Mutational analysis of a nanobody designed against a DUF2185 domain-containing protein

The binder covered a surface of largely nonpolar strands bordered by acidic loops on its target, a DUF2185 domain-containing protein from Bacillaceae. All structures and effects on binding were computed predictions, and none was measured.

Target sequence: MGNANWKQNQQGGYLSYHINVTYLGNEEPKYHVLKNPDGDGWVIGVFNSLIGGEYVPLEETGEELMIFPTVEEAKNYIDVK

Starting nanobody: QVQLVESGGGLVQPGGSLRLSCAASGFKFKHYAMNWVRQPPGKGLEWVSGISYKGKSTVYADSVEGRFTIIRDNDKKMVYLQMTSLKTEDTAVYYCAKDTFPGISGNVDSLTHEGQGTQVTVSS

Computed backbone of the complex, before any changes:
Amino acid sequence: MGNANWKQNQQGGYLSYHINVTYLGNEEPKYHVLKNPDGDGWVIGVFNSLIGGEYVPLEETGEELMIFPTVEEAKNYIDVK
Amino acid sequence: QVQLVESGGGLVQPGGSLRLSCAASGFKFKHYAMNWVRQPPGKGLEWVSGISYKGKSTVYADSVEGRFTIIRDNDKKMVYLQMTSLKTEDTAVYYCAKDTFPGISGNVDSLTHEGQGTQVTVSS
């Protein structure tokens, strides 16, 4: 089920337009949910302004990439935190 | 900080082969797609090839498909470009580049290429 607060981009991923960070005077979506390029499932990027404004892997343990079975599970993980 | 060190370039004749190497450090290499880009003499950067973070997907520019192979070794944090059937138009400085998370963007403006590059010259 689509959430109007998540908008799809050209990569087929979803950006969290309801959860932002400020970067260089602009609001940037904090989260980027994208299809796993090397398998099933979906992954989450987190905007990191400290490294020049790029999305980095959402990590729970620091080394393990979190993979969600569906796009809705990935979105819900962020929306309920 | 991202560090990328390219090597393996040289002078070869048309039809020849070379294997370029790229040693990466300063980031979680195994989570990012990697790319090769090149800069021909007097021209801008041109995307050559990309490989997904586990290496299950590879993509190539039309001009090199069938002749070049991109390979990665996540344990050694290395990227390679195996070049065969080289042509004079392949003459360029070659750079390896880190992509943004998680996929292959195919866009030189999205890539980080911090290395000195390695010169490939294809000439009779």

Residues are numbered sequentially along each chain, not by an antibody scheme, and belong to the binder unless assigned to the target. Each design was made from, and compared with, the best one so far, termed the template.

Predicted binding under S52Y, G55Y and G103L was severely impaired. S52 had hydrogen-bonded to target D38, G55 had grazed it, and G103 had lacked a steady contact. No reliable pose emerged, possibly because the tyrosines crowded that target loop.

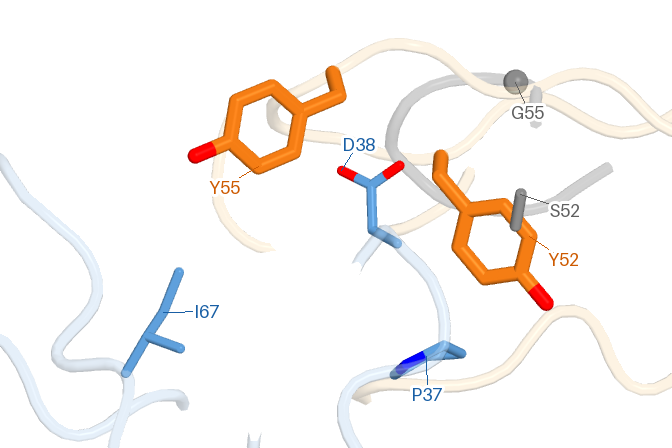
S52Y and G55Y near target P37, D38 and I67, with old side chains in gray, new ones in orange and target residues in blue. The close-ups each come from a single predicted structure, whose polar contacts are dashed; only those that persist from model to model count as bonds in the text.

The next design combined H31F, Y53K and F101M, which greatly worsened modelled binding. H31 had rested on target P57, Y53 had engaged target N36, P37, D38 and L65, and F101 had covered a nonpolar patch formed by target V43, G45, V56, P57 and L65. The binder could not be placed confidently, perhaps because flexible chains substituted poorly for the rings at 53 and 101.

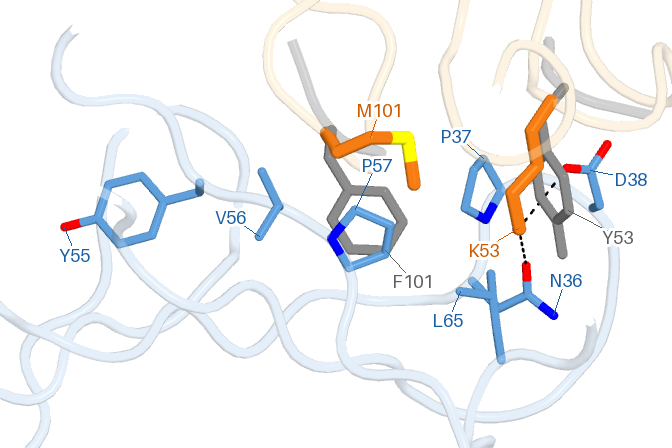
F101M and Y53K with target N36, D38, V56, P57 and L65.

K28N appeared to have little effect on predicted binding. The lysine's salt bridge to target E59 and hydrogen bond to the target G62 backbone gave way to a marginal contact with target E63. Those interactions therefore seemed dispensable, as polar contacts competing with water often are. The template was unchanged.

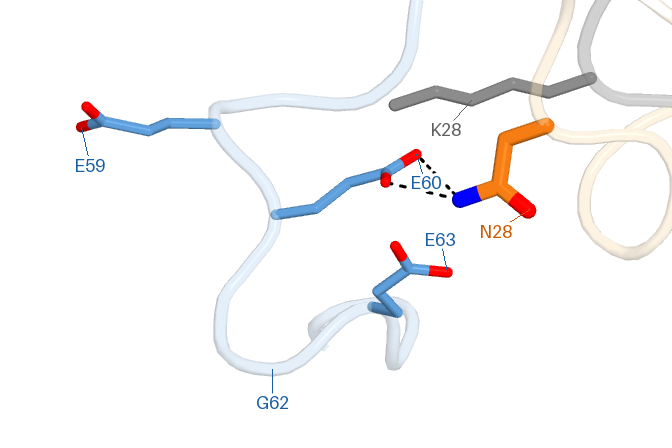
K28N beside target E59, G62 and E63.

When H31W was introduced, the complex was predicted to be tighter. Histidine had lain against target P57 alone, whereas tryptophan also reached target E64 and L65, suggesting that its larger ring buried more surface. S52 and S57 also gained contacts with target P37. This design became the template.

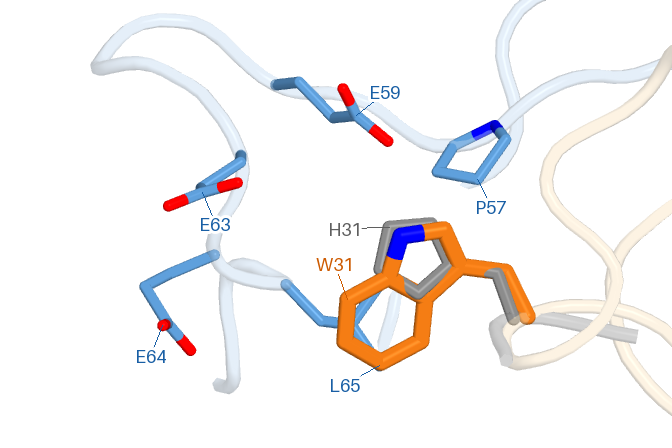
H31W beside target P57, E64 and L65.

K98Y probably left the modelled binder holding the target far less tightly. K98 had formed a salt bridge with target E54, and the mutant had no dependable pose. Either the lost charge or the bulky ring could have been responsible.

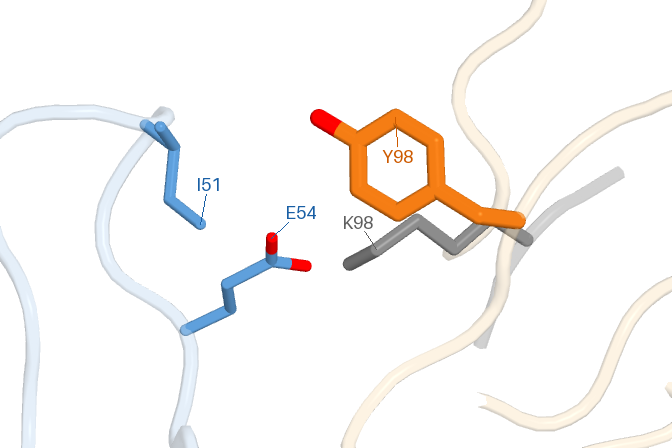
K98Y with target I51 and E54.

Under Y32N and Y53N, computed binding was greatly impaired, and the binder's placement became uncertain. Y32 had only brushed the target, whereas Y53 had hydrogen-bonded to target N36 and lain against target P37, D38 and L65. Y53N was thus the likelier cause, although it was not tested alone.

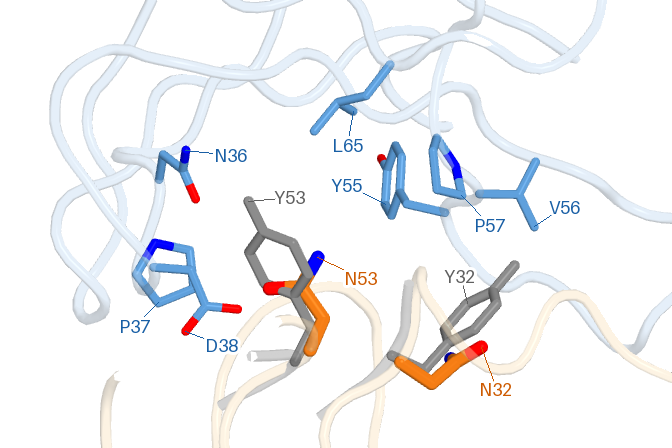
Y53N and Y32N with target N36, P37, D38, P57 and L65.

Another design paired S52Y with K56Y, which sharply worsened predicted binding. Both original residues had hydrogen-bonded to target D38, and no credible complex was obtained without them. This second loss involving S52Y was consistent with limited room at position 52.

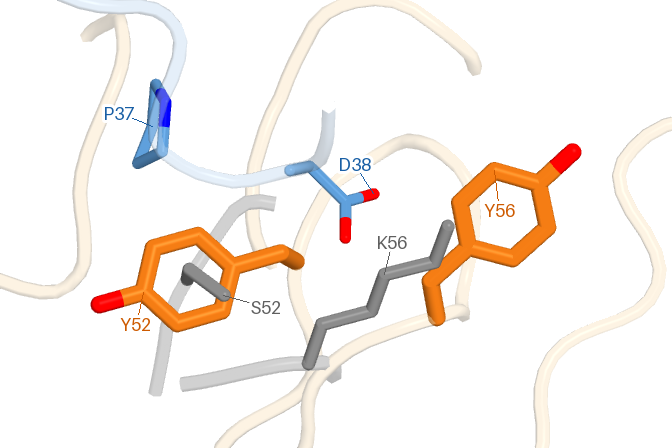
S52Y and K56Y beside target P37 and D38.

W31H with F101G appeared to leave modelled binding about the same. Glycine gave up nearly all the nonpolar packing of F101, but the pose shifted, H31 hydrogen-bonded to the target backbone from G62 to L65, and K30 formed a salt bridge with target E64. These polar contacts may have compensated for the missing ring. The template kept W31 and F101.

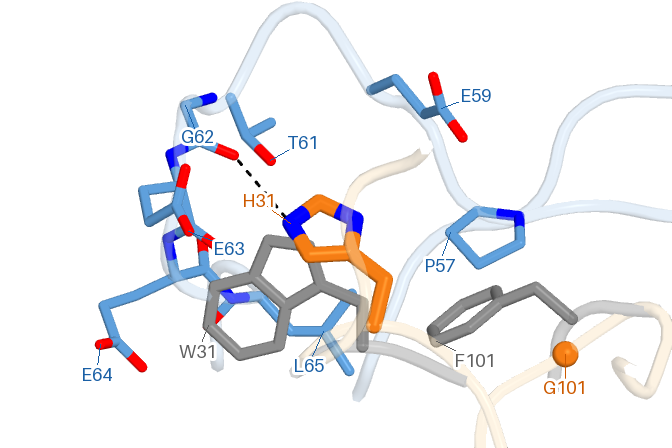
W31H and F101G near target P57 and G62 to L65, with the old binder laid onto the new pose.

When Y53I and S57T were introduced, the predicted complex was weaker. T57 preserved the serine's hydrogen bond to the target P37 backbone. I53 kept a backbone bond to target D38 but lost the tyrosine's packing and its bond to target N36, which seemed the more plausible source of the decline.

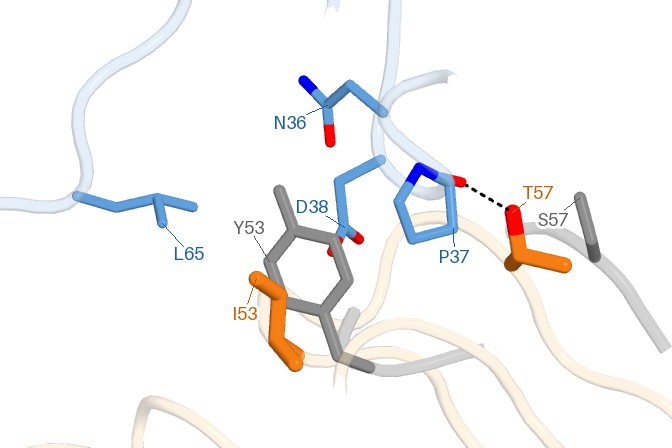
Y53I and S57T with target N36, P37, D38 and L65.

W31R was expected to leave the binder attached about as tightly. Arginine stayed against target P57 and exchanged packing on target E64 and L65 for a salt bridge to target E59 and a hydrogen bond to the target E63 backbone. This acidic edge apparently accepted either chemistry, and W31 was retained.

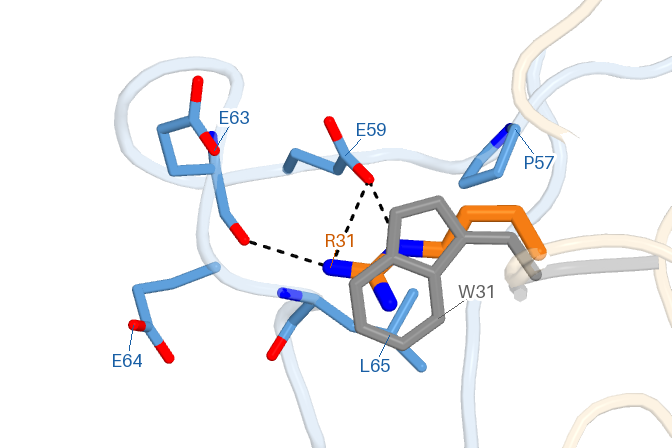
W31R among target P57, E59, E63, E64 and L65.

Modelled binding under K54Y was impaired. Tyrosine made the same packing contact and backbone hydrogen bond with target D38 as lysine had. The cost may have come from removing a positive charge beside an acidic loop, or from the accompanying loss of hydrogen bonds from T100 and F101 to the target Y55 backbone.

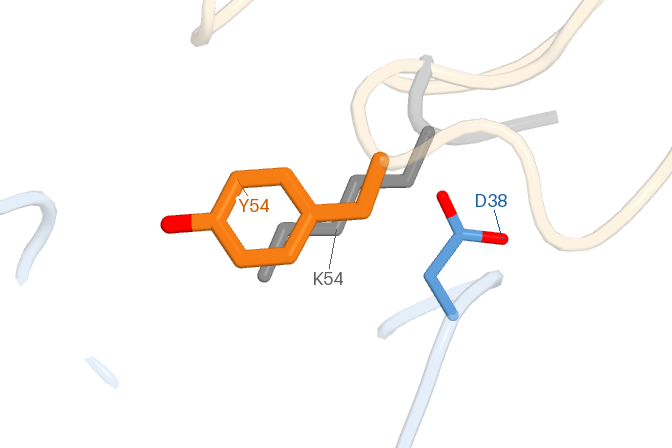
K54Y beside target D38.

The next design carried Y32F, Y53F and T112A, which together worsened predicted binding. F32 gained packing against target E54, while A112 lost a faint contact with it. F53 retained the ring's packing but no longer hydrogen-bonded to target N36 or D38. This suggested a role for the Y53 hydroxyl, although bonds to the target Y55 backbone were again lost too.

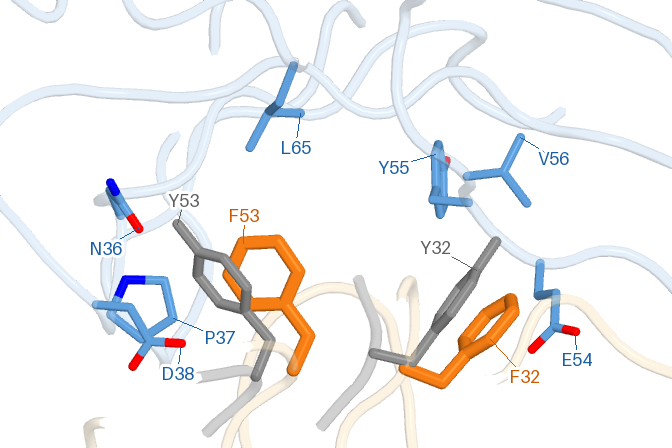
Y53F and Y32F with target N36, D38, E54 and L65.

G55Q with F101Y appeared to impair computed binding. Q55, like glycine, scarcely reached target D38. Y101 covered most of the nonpolar patch but lost contact with target I44 and the backbone hydrogen bond to target Y55. A hydroxyl may have suited this patch poorly, or the binder's loop may have needed the flexibility of G55.

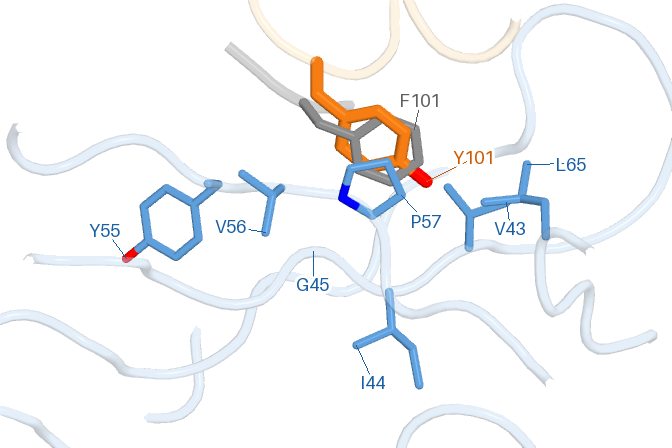
F101Y with target V43, I44, Y55, P57 and L65.

When K56M and P102V were introduced, the modelled complex was tighter. M56 stayed against target D38 without the lysine's hydrogen bonds, and V102 met target P37, whereas proline had touched target H32, L34 and V43. G55 gained a backbone bond to target D38, and W31 reached target E59 and E60. These mixed changes did not clearly explain the gain. The K98 salt bridge also disappeared, suggesting that its loss alone had not accounted for the K98Y result. Both mutations entered the template.

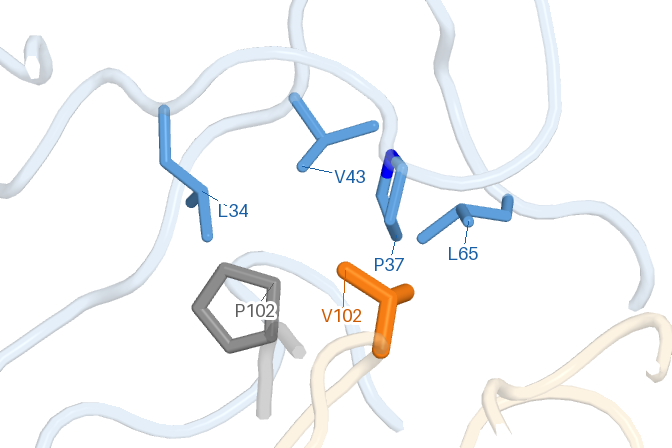
P102V near target L34, P37 and V43, with the old binder laid onto the new pose.

S52K, Y53I and V102S probably left the binder much less tightly bound in the prediction, and no pose could be trusted. The replaced residues had together held the target loop from N36 to D38, so that grip may have been disrupted at several points at once.

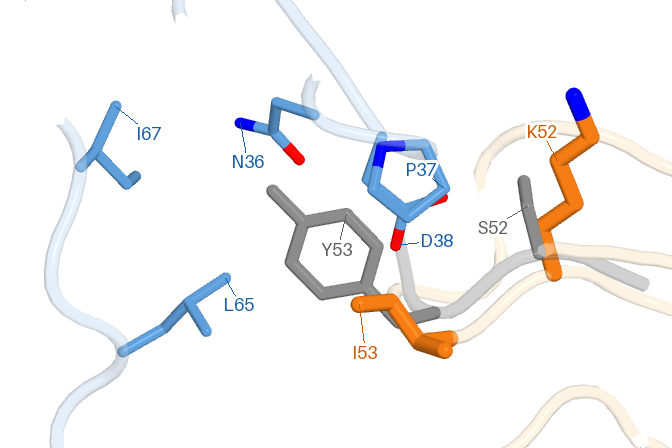
Y53I and S52K with target N36, P37, D38 and L65.

Predicted binding under S52T, T100N and G103N was improved. T52 kept the hydrogen bond to target D38 and added packing against target P37, plausibly through its extra methyl group. N103 also settled against that proline, which glycine had only skimmed, and N100 added a hydrogen bond to the existing contact with target E54. Their contributions could not be separated, and all three joined the template.

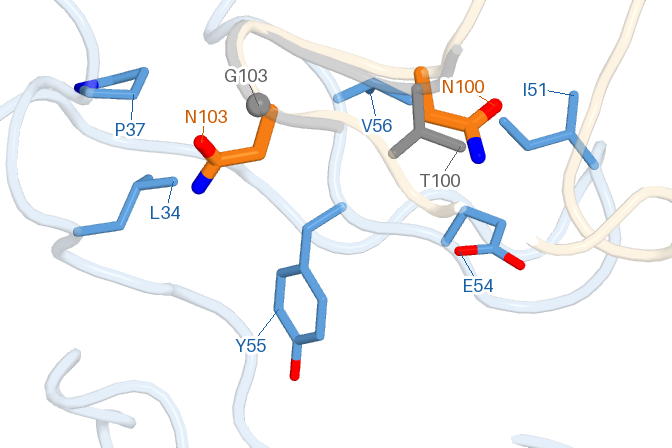
T100N and G103N with target L34, P37, E54 and Y55.

A further design combined W31L, Y53G and N100R, which greatly worsened computed binding. L31 still touched target P57 and L65, exchanging target E64 for E59. G53 kept only the backbone bond to target D38, and R100 lost the contacts with target E54 despite its complementary charge. The losses at 53 and 100 were the likeliest explanation.

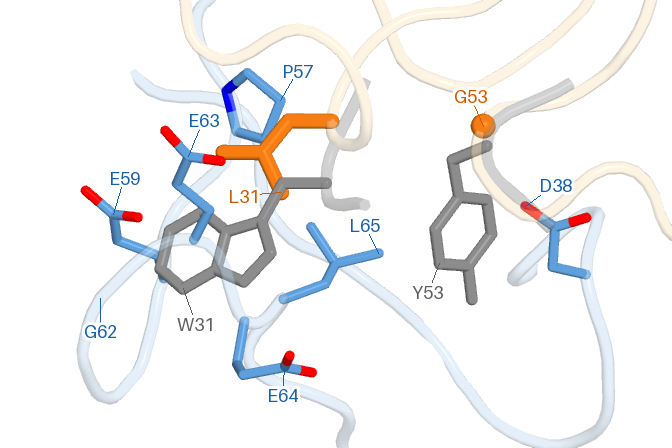
W31L and Y53G with target D38, P57, E59, E64 and L65.

The best design overall carried H31W, S52T, K56M, T100N, P102V and G103N. It was predicted to bind far better than the starting nanobody, and its interface was modelled with moderate confidence.

Final sequence: QVQLVESGGGLVQPGGSLRLSCAASGFKFKWYAMNWVRQPPGKGLEWVSGITYKGMSTVYADSVEGRFTIIRDNDKKMVYLQMTSLKTEDTAVYYCAKDNFVNISGNVDSLTHEGQGTQVTVSS

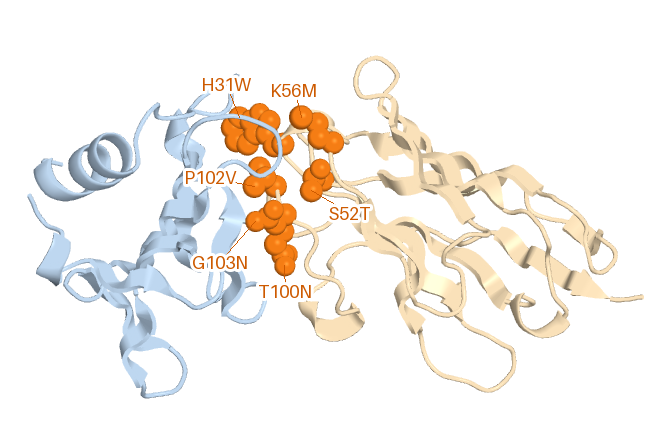
The final complex, with the target in pale blue, the binder in pale orange and side chains that differ from the start as orange spheres.

Taken together, the predictions favored a binder that gripped the target loop from N36 to D38 while covering the neighboring nonpolar patch. At the loop, they favored a small hydroxyl-bearing residue at 52, lysine at 54, glycine at 55 and especially tyrosine at 53, which supplied both packing and hydrogen bonding. Every design that replaced Y53 fared worse, although each carried other mutations. Phenylalanine suited position 101 over target V43, V56, P57 and L65, and its replacement was tolerated only alongside W31H in a shifted pose. Position 31 favored a large side chain, either tryptophan for packing or arginine for the acidic edge.

The predictions also favored, as parts of combined changes, M56 against target D38, V102 and N103 against target P37, and N100 bonded to target E54, whereas the charge at 28 was dispensable. They argued against tyrosine at 54 or 98, and against combinations that removed Y53 or put bulky side chains at 52 or 55.